Scientist: A tryptophan sits in a loop of this site, its broad indole ring among arginines and histidines. The target is a pseudouridine synthase RsuA/RluA-like domain-containing protein from Myxococcia, possibly just one domain of it.

Target sequence: MTLAVLYQDEHLAAVDKPAGRLVIPGRGAPERTVQAEAEEALGRLWVVHRLDRGTSGVLLFARSAAAHRALNLAFDRHEVEKRYLALVRGAPPTEARLDAAIAPARRGRMRPARPGEERGKAAVTRVRLLEAFPARPPLPALALVEARPETGRTHQIRVHLAWAGTPLAVDPDYGDAGPLTGEGGAVLLARTPLHAAGLALRHPISGAPLAIEAPLPEDLARTLAAAGATTP

Starting minibinder, 83 residues: MEKYKLKFKVNIKSEEDKKDLEELKKFFEEFFKDMGKKLDIKLKYSEDGDGENGDAEVEFIYDFPISERLDNYIANFKSSVLR

This is the structural model for those sequences.
């Protein structure tokens, strides 16, 4: 198994989902999902939340029926704190609360709901600027943000960031399809630069505080270095 | 009142698989009931299976538009017995 295990015990497990993989089967051609691969190594797992195909980071599964029930309730009640890192185009404000309701669009896409639209579902994403990067040709102006969604609508962070005028640096559905390239045409990013960096929750059985983190993926690290991040 | 239906099959490899399917059925029916939504799950086990090998036909009958979480539940039903 090539999935890194971030945490496991009798009741739950978390893996570091790579970008480019589906968690569960999608509408396209059949492919081996992260759930299926993780089950080969870890035994029976139940999906309690998902990450988009292009999103990387912490993916949590239940391993017992009791944990499955408790985690579904915790996600539904918004009792799981989710922290994402996102690389966006443009210059976002220091903080923002993005609250456009989200409705279905065509071909599996989502969009901001129109005022009063019945299909619109409430969605809230809190965004905080971590570091701004002035344009540095061939790179456009970029910014690293922390996104904390309070709800879990499909494509929520991607739609909200685009709605705010600072879409992800690469997003085939809601912004520039990419790839983002650096000096000499080197490809830096070829997927949505959205990373589920951490989850914080109460353990579904013991009730103890639990925090699970995923390391910054290589493509984001490489891109930040190219943009001028001053990490020694 | 609109009703939606979805059918799919899962392989049954043991009595544990049947128990897991029954527990999932009970959980999801209760979960949606608590939210004021109706999900009825019918499980039909193969007649040629004696509980050691066979198939279960799973049918979701529900009165609300499909949600993001329903796809998770369908995947869990399918994967709980596929291993």

Colleague: That tryptophan is the target's W46. All structures and outcomes here are computed, with no laboratory measurement behind them. Each trial mutates the template, meaning the best binder so far.

Scientist: The first trial is F27L+F31H in helix 1, plus I66D in a loop. What do the old residues touch?

Colleague: The starting design has no reliable placement, so that is unknown. Together the mutations are predicted to improve binding greatly, and they form the new template. H31 rests against the target's H68 and R69, L27 grazes its A65, and D66 forms salt bridges with its K121 and R153. Charge pairing may help, but no mutation can be credited separately.

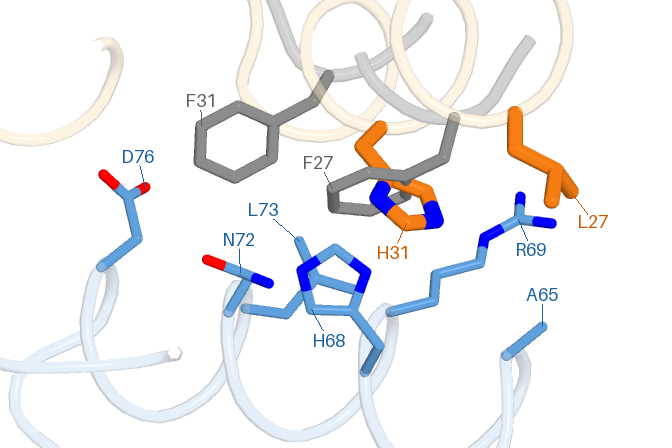
F31H and F27L near target A65, H68 and R69, with old side chains gray, new ones orange and target residues blue. Each close-up shows one of several predicted models, with close polar atoms joined by dashes; a bond that most other predictions lack is treated as absent in the text.

Scientist: Next, E16K+F28H+A75G?

Colleague: E16 has no lasting partner, F28 contacts the target's H68, and A75 its I24. This variant is predicted to bind far more weakly. H28 and G75 make only faint contacts, and K16 approaches the target's R44. Repulsion between those positive charges could contribute.

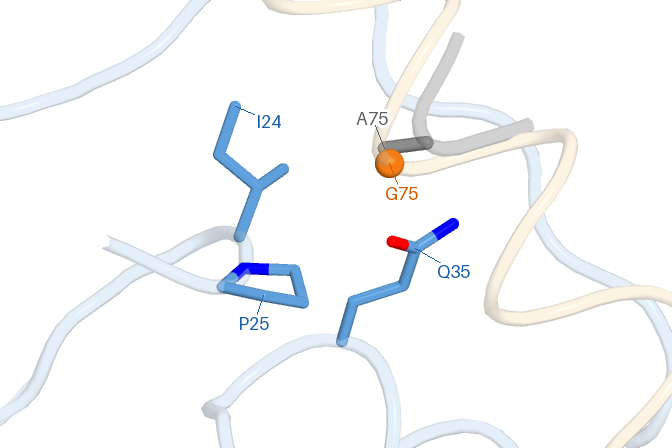
A75G beside target I24, P25 and Q35.

Scientist: What about P65L+R69H+N76H?

Colleague: The binder's P65 brushes target K121, and its R69 pairs with target D76. Its N76, in helix 2, hydrogen-bonds to the target's Q35, H68 and V47 backbone. The set is predicted to be very damaging, leaving no dependable pose. Histidine may be unable to reproduce either arginine's reach or asparagine's bonding geometry.

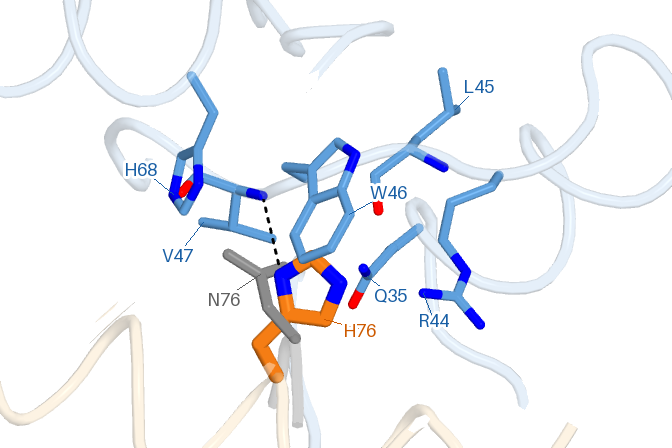
N76H among target Q35, W46, V47 and H68.

Scientist: And L24G+A75G?

Colleague: L24 skims the target's W46, while A75 meets its I24. The pair is predicted to bind more tightly and joins the template. Neither glycine offers much contact, but the binder shifts, bringing H31 against target W46 and A65 and into a hydrogen bond with H68. Removing bulk perhaps allows this seating.

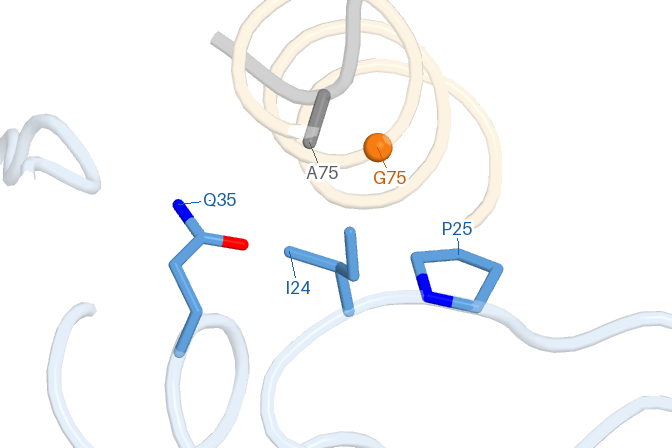
A75G next to target I24, P25 and Q35.

Scientist: How does R69L+N76R fare?

Colleague: The binder's R69 bridges to target D76, and its N76 now hydrogen-bonds to the backbone of target L45 and V47. The mutations are predicted to impair binding severely, and no convincing complex emerges. Leucine cannot form the salt bridge, and arginine may be too long beside that backbone.

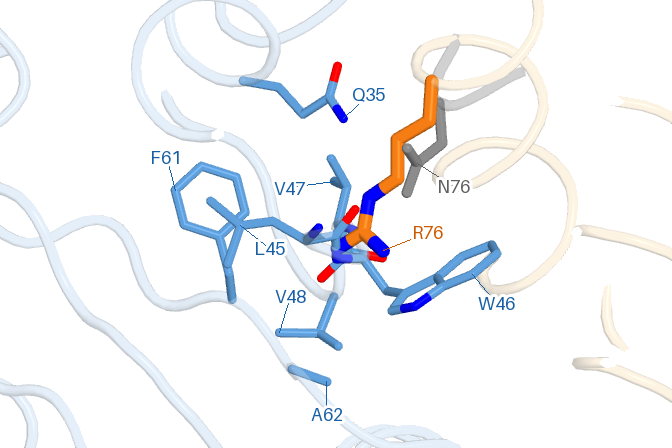
N76R, overlaid on the earlier pose, with target L45, W46 and V47.

Scientist: H31Y by itself?

Colleague: H31 nestles among the target's W46, A65 and H68, hydrogen-bonding to the last. Tyrosine is predicted to be highly damaging, with the placement becoming uncertain. It probably overfills the space and lacks the ring nitrogens that let histidine make that bond.

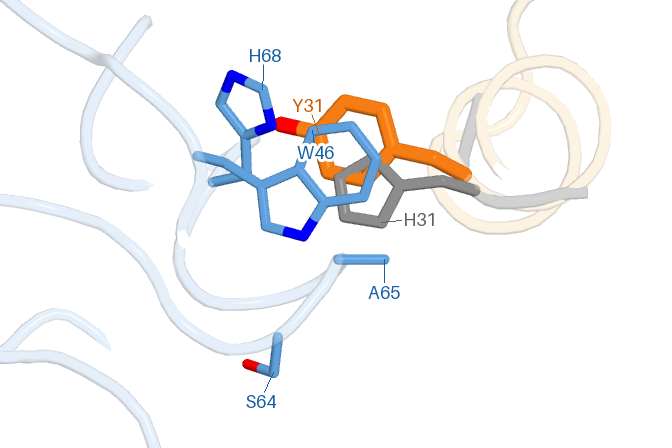
H31Y, overlaid on the earlier pose, among target W46, A65 and H68.

Scientist: Then R69M+N72L+Y73K?

Colleague: Alongside the binder's R69 salt bridge, its N72 hydrogen-bonds to target R50, and its Y73 to target N72. Much weaker binding is predicted, without a trustworthy pose. Losing several polar links at once is a plausible cause.

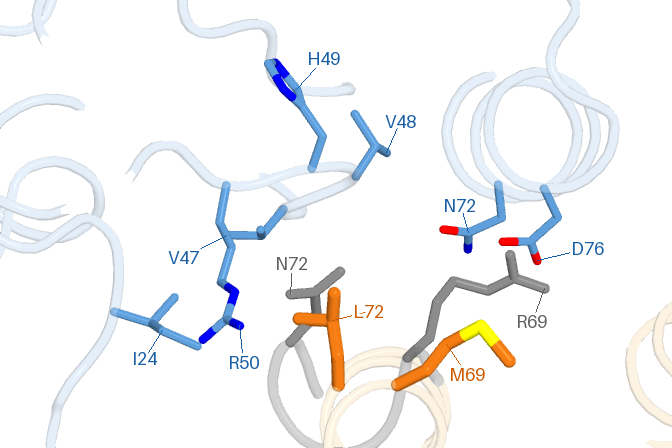
N72L and R69M near target V47, R50, N72 and D76.

Scientist: What happens with E68M+D71S?

Colleague: E68, in the binder's loop, forms salt bridges with target K121 and R153, while D71 lightly meets target I24 and R50. The pair is predicted to be tolerated, with no clear gain, so the template stays. M68 only grazes R153, but S71 hydrogen-bonds to R50 and the binder's R83 pairs with target E39. Either the lost bridges matter little or the new links compensate.

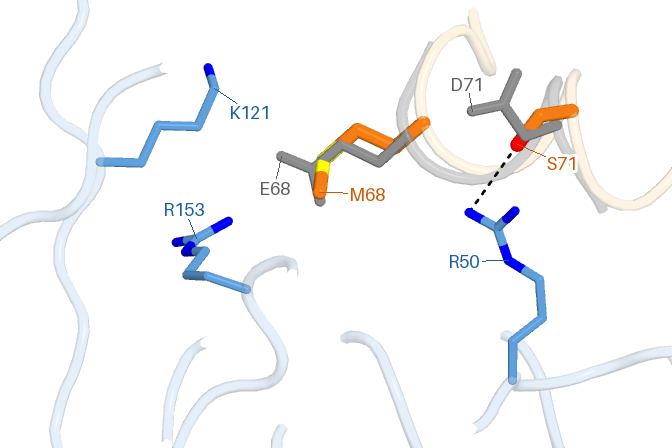
E68M and D71S with target R50, K121 and R153.

Scientist: And N76R alone?

Colleague: N76 lies against the target's W46 and V47, bonded to that loop's backbone. Arginine is predicted to impair binding drastically, and no reliable pose remains. So this mutation suffices without R69L, probably because the spot needs a short amide.

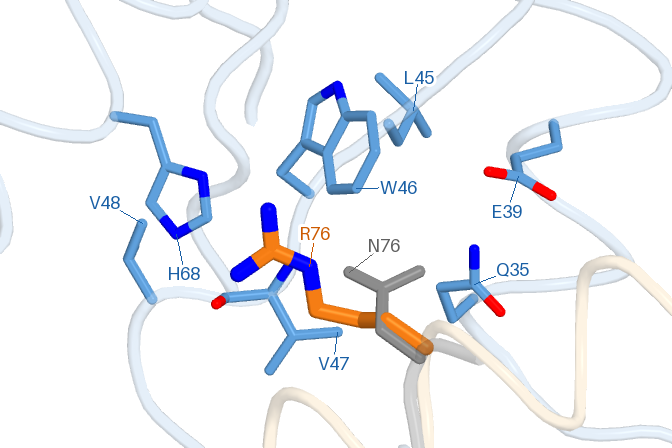
N76R, overlaid on the earlier pose, near target Q35, L45, W46 and V47.

Scientist: How about N72M+N76T?

Colleague: Both binder asparagines contact target V47, with N72 bonding to target R50 and N76 to the backbone. The variant is predicted to bind much more weakly. M72 spreads along target V47, V48 and H49, while T76 makes only glancing contacts. The extra packing apparently cannot replace the asparagines' hydrogen bonds.

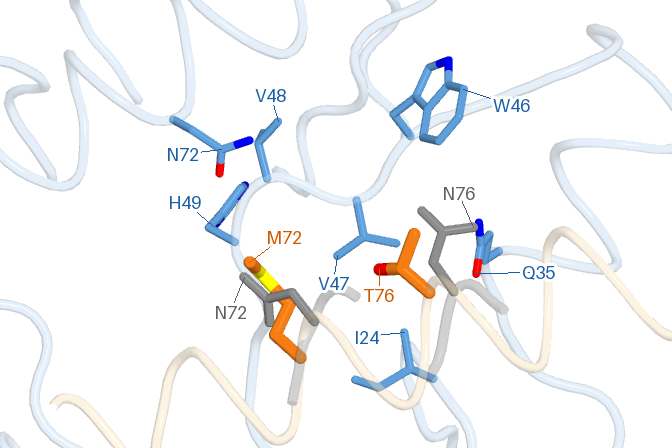
N72M and N76T beside target W46, V47, V48 and H49.

Scientist: What does H31W do?

Colleague: It replaces the histidine held among target W46, A65 and H68. The prediction is a severe loss of binding, with no settled placement. As with tyrosine, a larger ring seems unable to fit and keep the hydrogen bond.

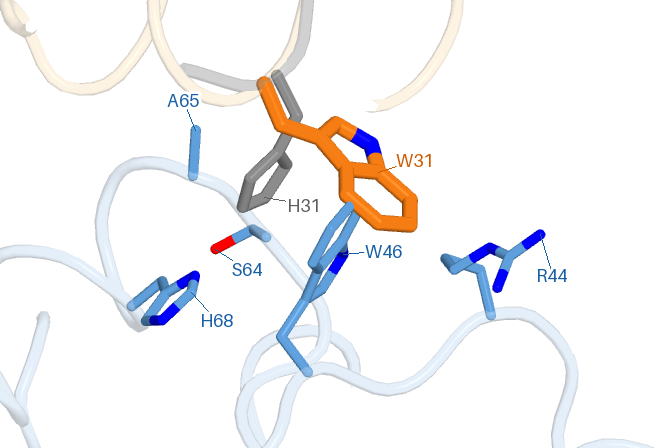
H31W, overlaid on the earlier pose, among target W46, A65 and H68.

Scientist: Next is M35F+E68D+N72D.

Colleague: The binder's M35 lies along target A65, H68 and R69, its E68 pairs with target K121 and R153, and its N72 bonds to target R50. These mutations are predicted to be very damaging, and the pose is unresolved. A rigid ring may fit worse than flexible methionine, but the shortened acid or added charge could also be responsible.

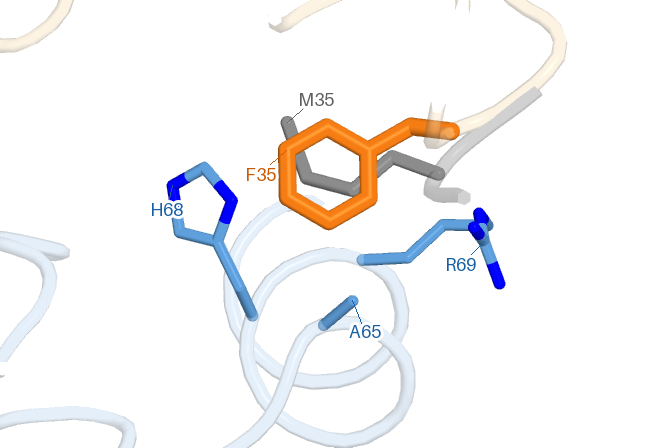
M35F against target A65, H68 and R69.

Scientist: And L27M+R69K+G75R?

Colleague: L27 leans on the target's R44 and W46, the binder's R69 pairs with target D76, and G75 skims target I24 and P25. Binding is predicted to weaken sharply, with no credible pose. Lysine keeps the charge but changes the geometry, and arginine at 75 may crowd the target's loop.

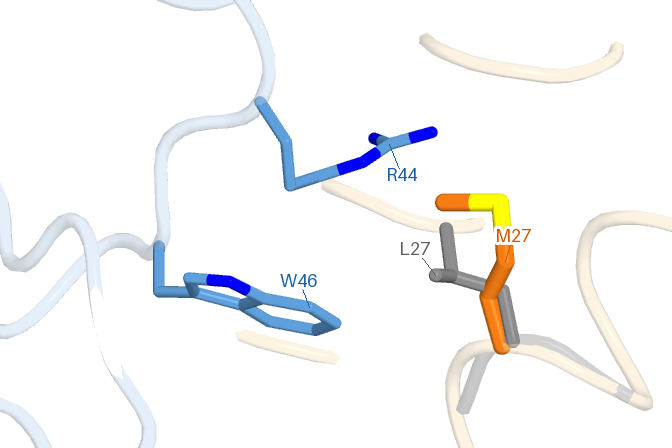
L27M, overlaid on the earlier pose, beside target R44 and W46.

Scientist: What about F28H on its own?

Colleague: F28 now rests against the target's W46. Histidine is predicted to be advantageous and enters the template. It keeps that contact, and the binder's E68 settles against target K121, though this hardly explains the gain. The earlier loss with F28H involved two other mutations and a different template.

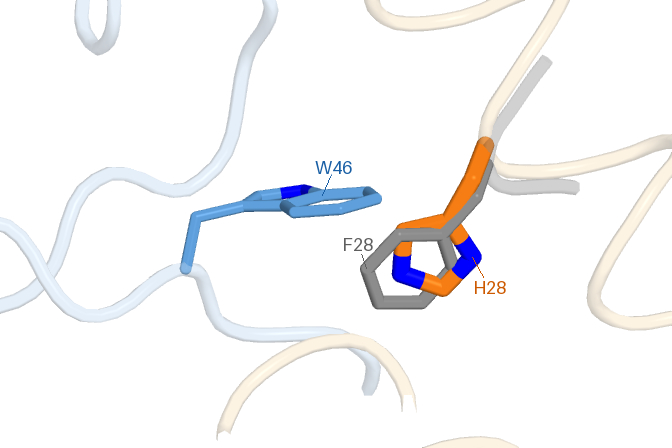
F28H beside target W46.

Scientist: Then D71E?

Colleague: D71, in helix 2, now forms a salt bridge with target R50. Binding is predicted to stay about the same, so the template keeps aspartate. Glutamate retains the bridge and adds contact with R50, while the binder's E68 loses its packing against target K121. Either acid seems able to reach.

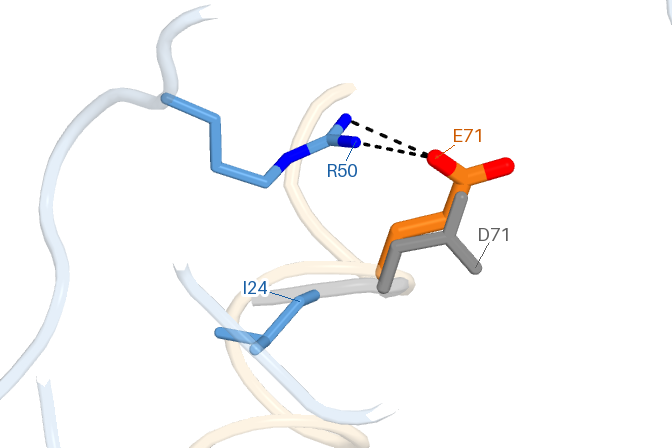
D71E near target I24 and R50.

Scientist: How does H31V+L82F do?

Colleague: H31 still bonds to target H68, and L82 just brushes target P25. The pair is predicted to impair binding greatly. The binder shifts, V31 moves to the target's R69 and N72, and F82 finds no stable partner. Valine cannot make histidine's hydrogen bond, which may release helix 1, though L82F could contribute.

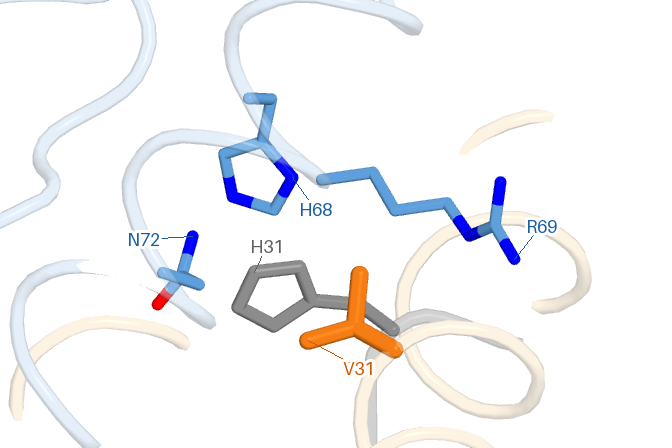
H31V, with the old binder overlaid on the new pose, near target H68, R69 and N72.

Scientist: And R69M+K78R?

Colleague: The binder's R69 contacts target N72 and D76, and its K78 lies against target P25. Far weaker binding is predicted. M69 keeps both neighbors without the salt bridge, R78 has no steady partner, and the binder moves, taking H28 and H31 off target W46. The missing bridge may be what lets it slide.

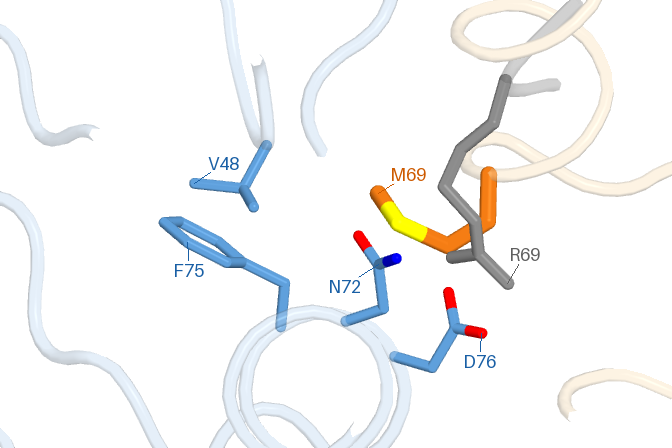
R69M beside target N72 and D76.

Scientist: Which design comes out best overall?

Colleague: The one carrying L24G+F27L+F28H+F31H+I66D+A75G. It is predicted to bind far more tightly than the start, with a confidently modelled interface.

Final sequence: MEKYKLKFKVNIKSEEDKKDLEEGKKLHEEHFKDMGKKLDIKLKYSEDGDGENGDAEVEFIYDFPDSERLDNYIGNFKSSVLR

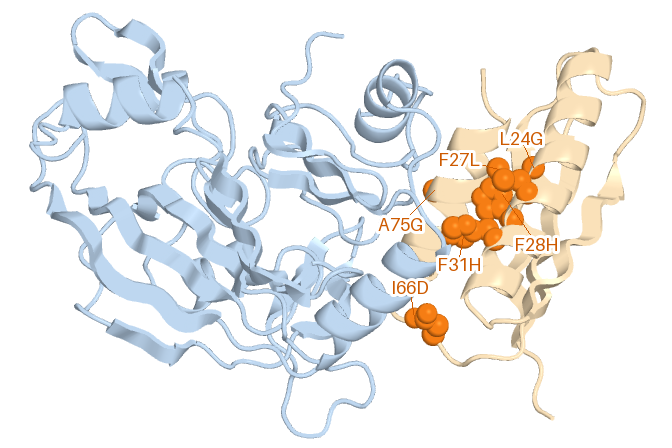
The final complex, with the target pale blue, the binder pale orange and side chains differing from the start as orange spheres.

Scientist: So what does this target want from a binder?

Colleague: The predictions favor surrounding the target's W46 with the binder's L27, H28, H31 and N76. The firmest preferences are histidine at 31, bonding to target H68, and asparagine at 76, bonding to the V47 backbone. Avoid larger rings at 31 and arginine at 76.

They also favor flexible methionine at 35 along the target's helix, arginine at 69 facing target D76, and asparagine at 72 facing target R50, although those positions change only alongside others. Small residues at 24 and 75 appear helpful together. The acids at 68 and 71 meet positive target residues but look more negotiable. Above all, the predictions discourage trading the central polar links for bulk or hydrophobic contact.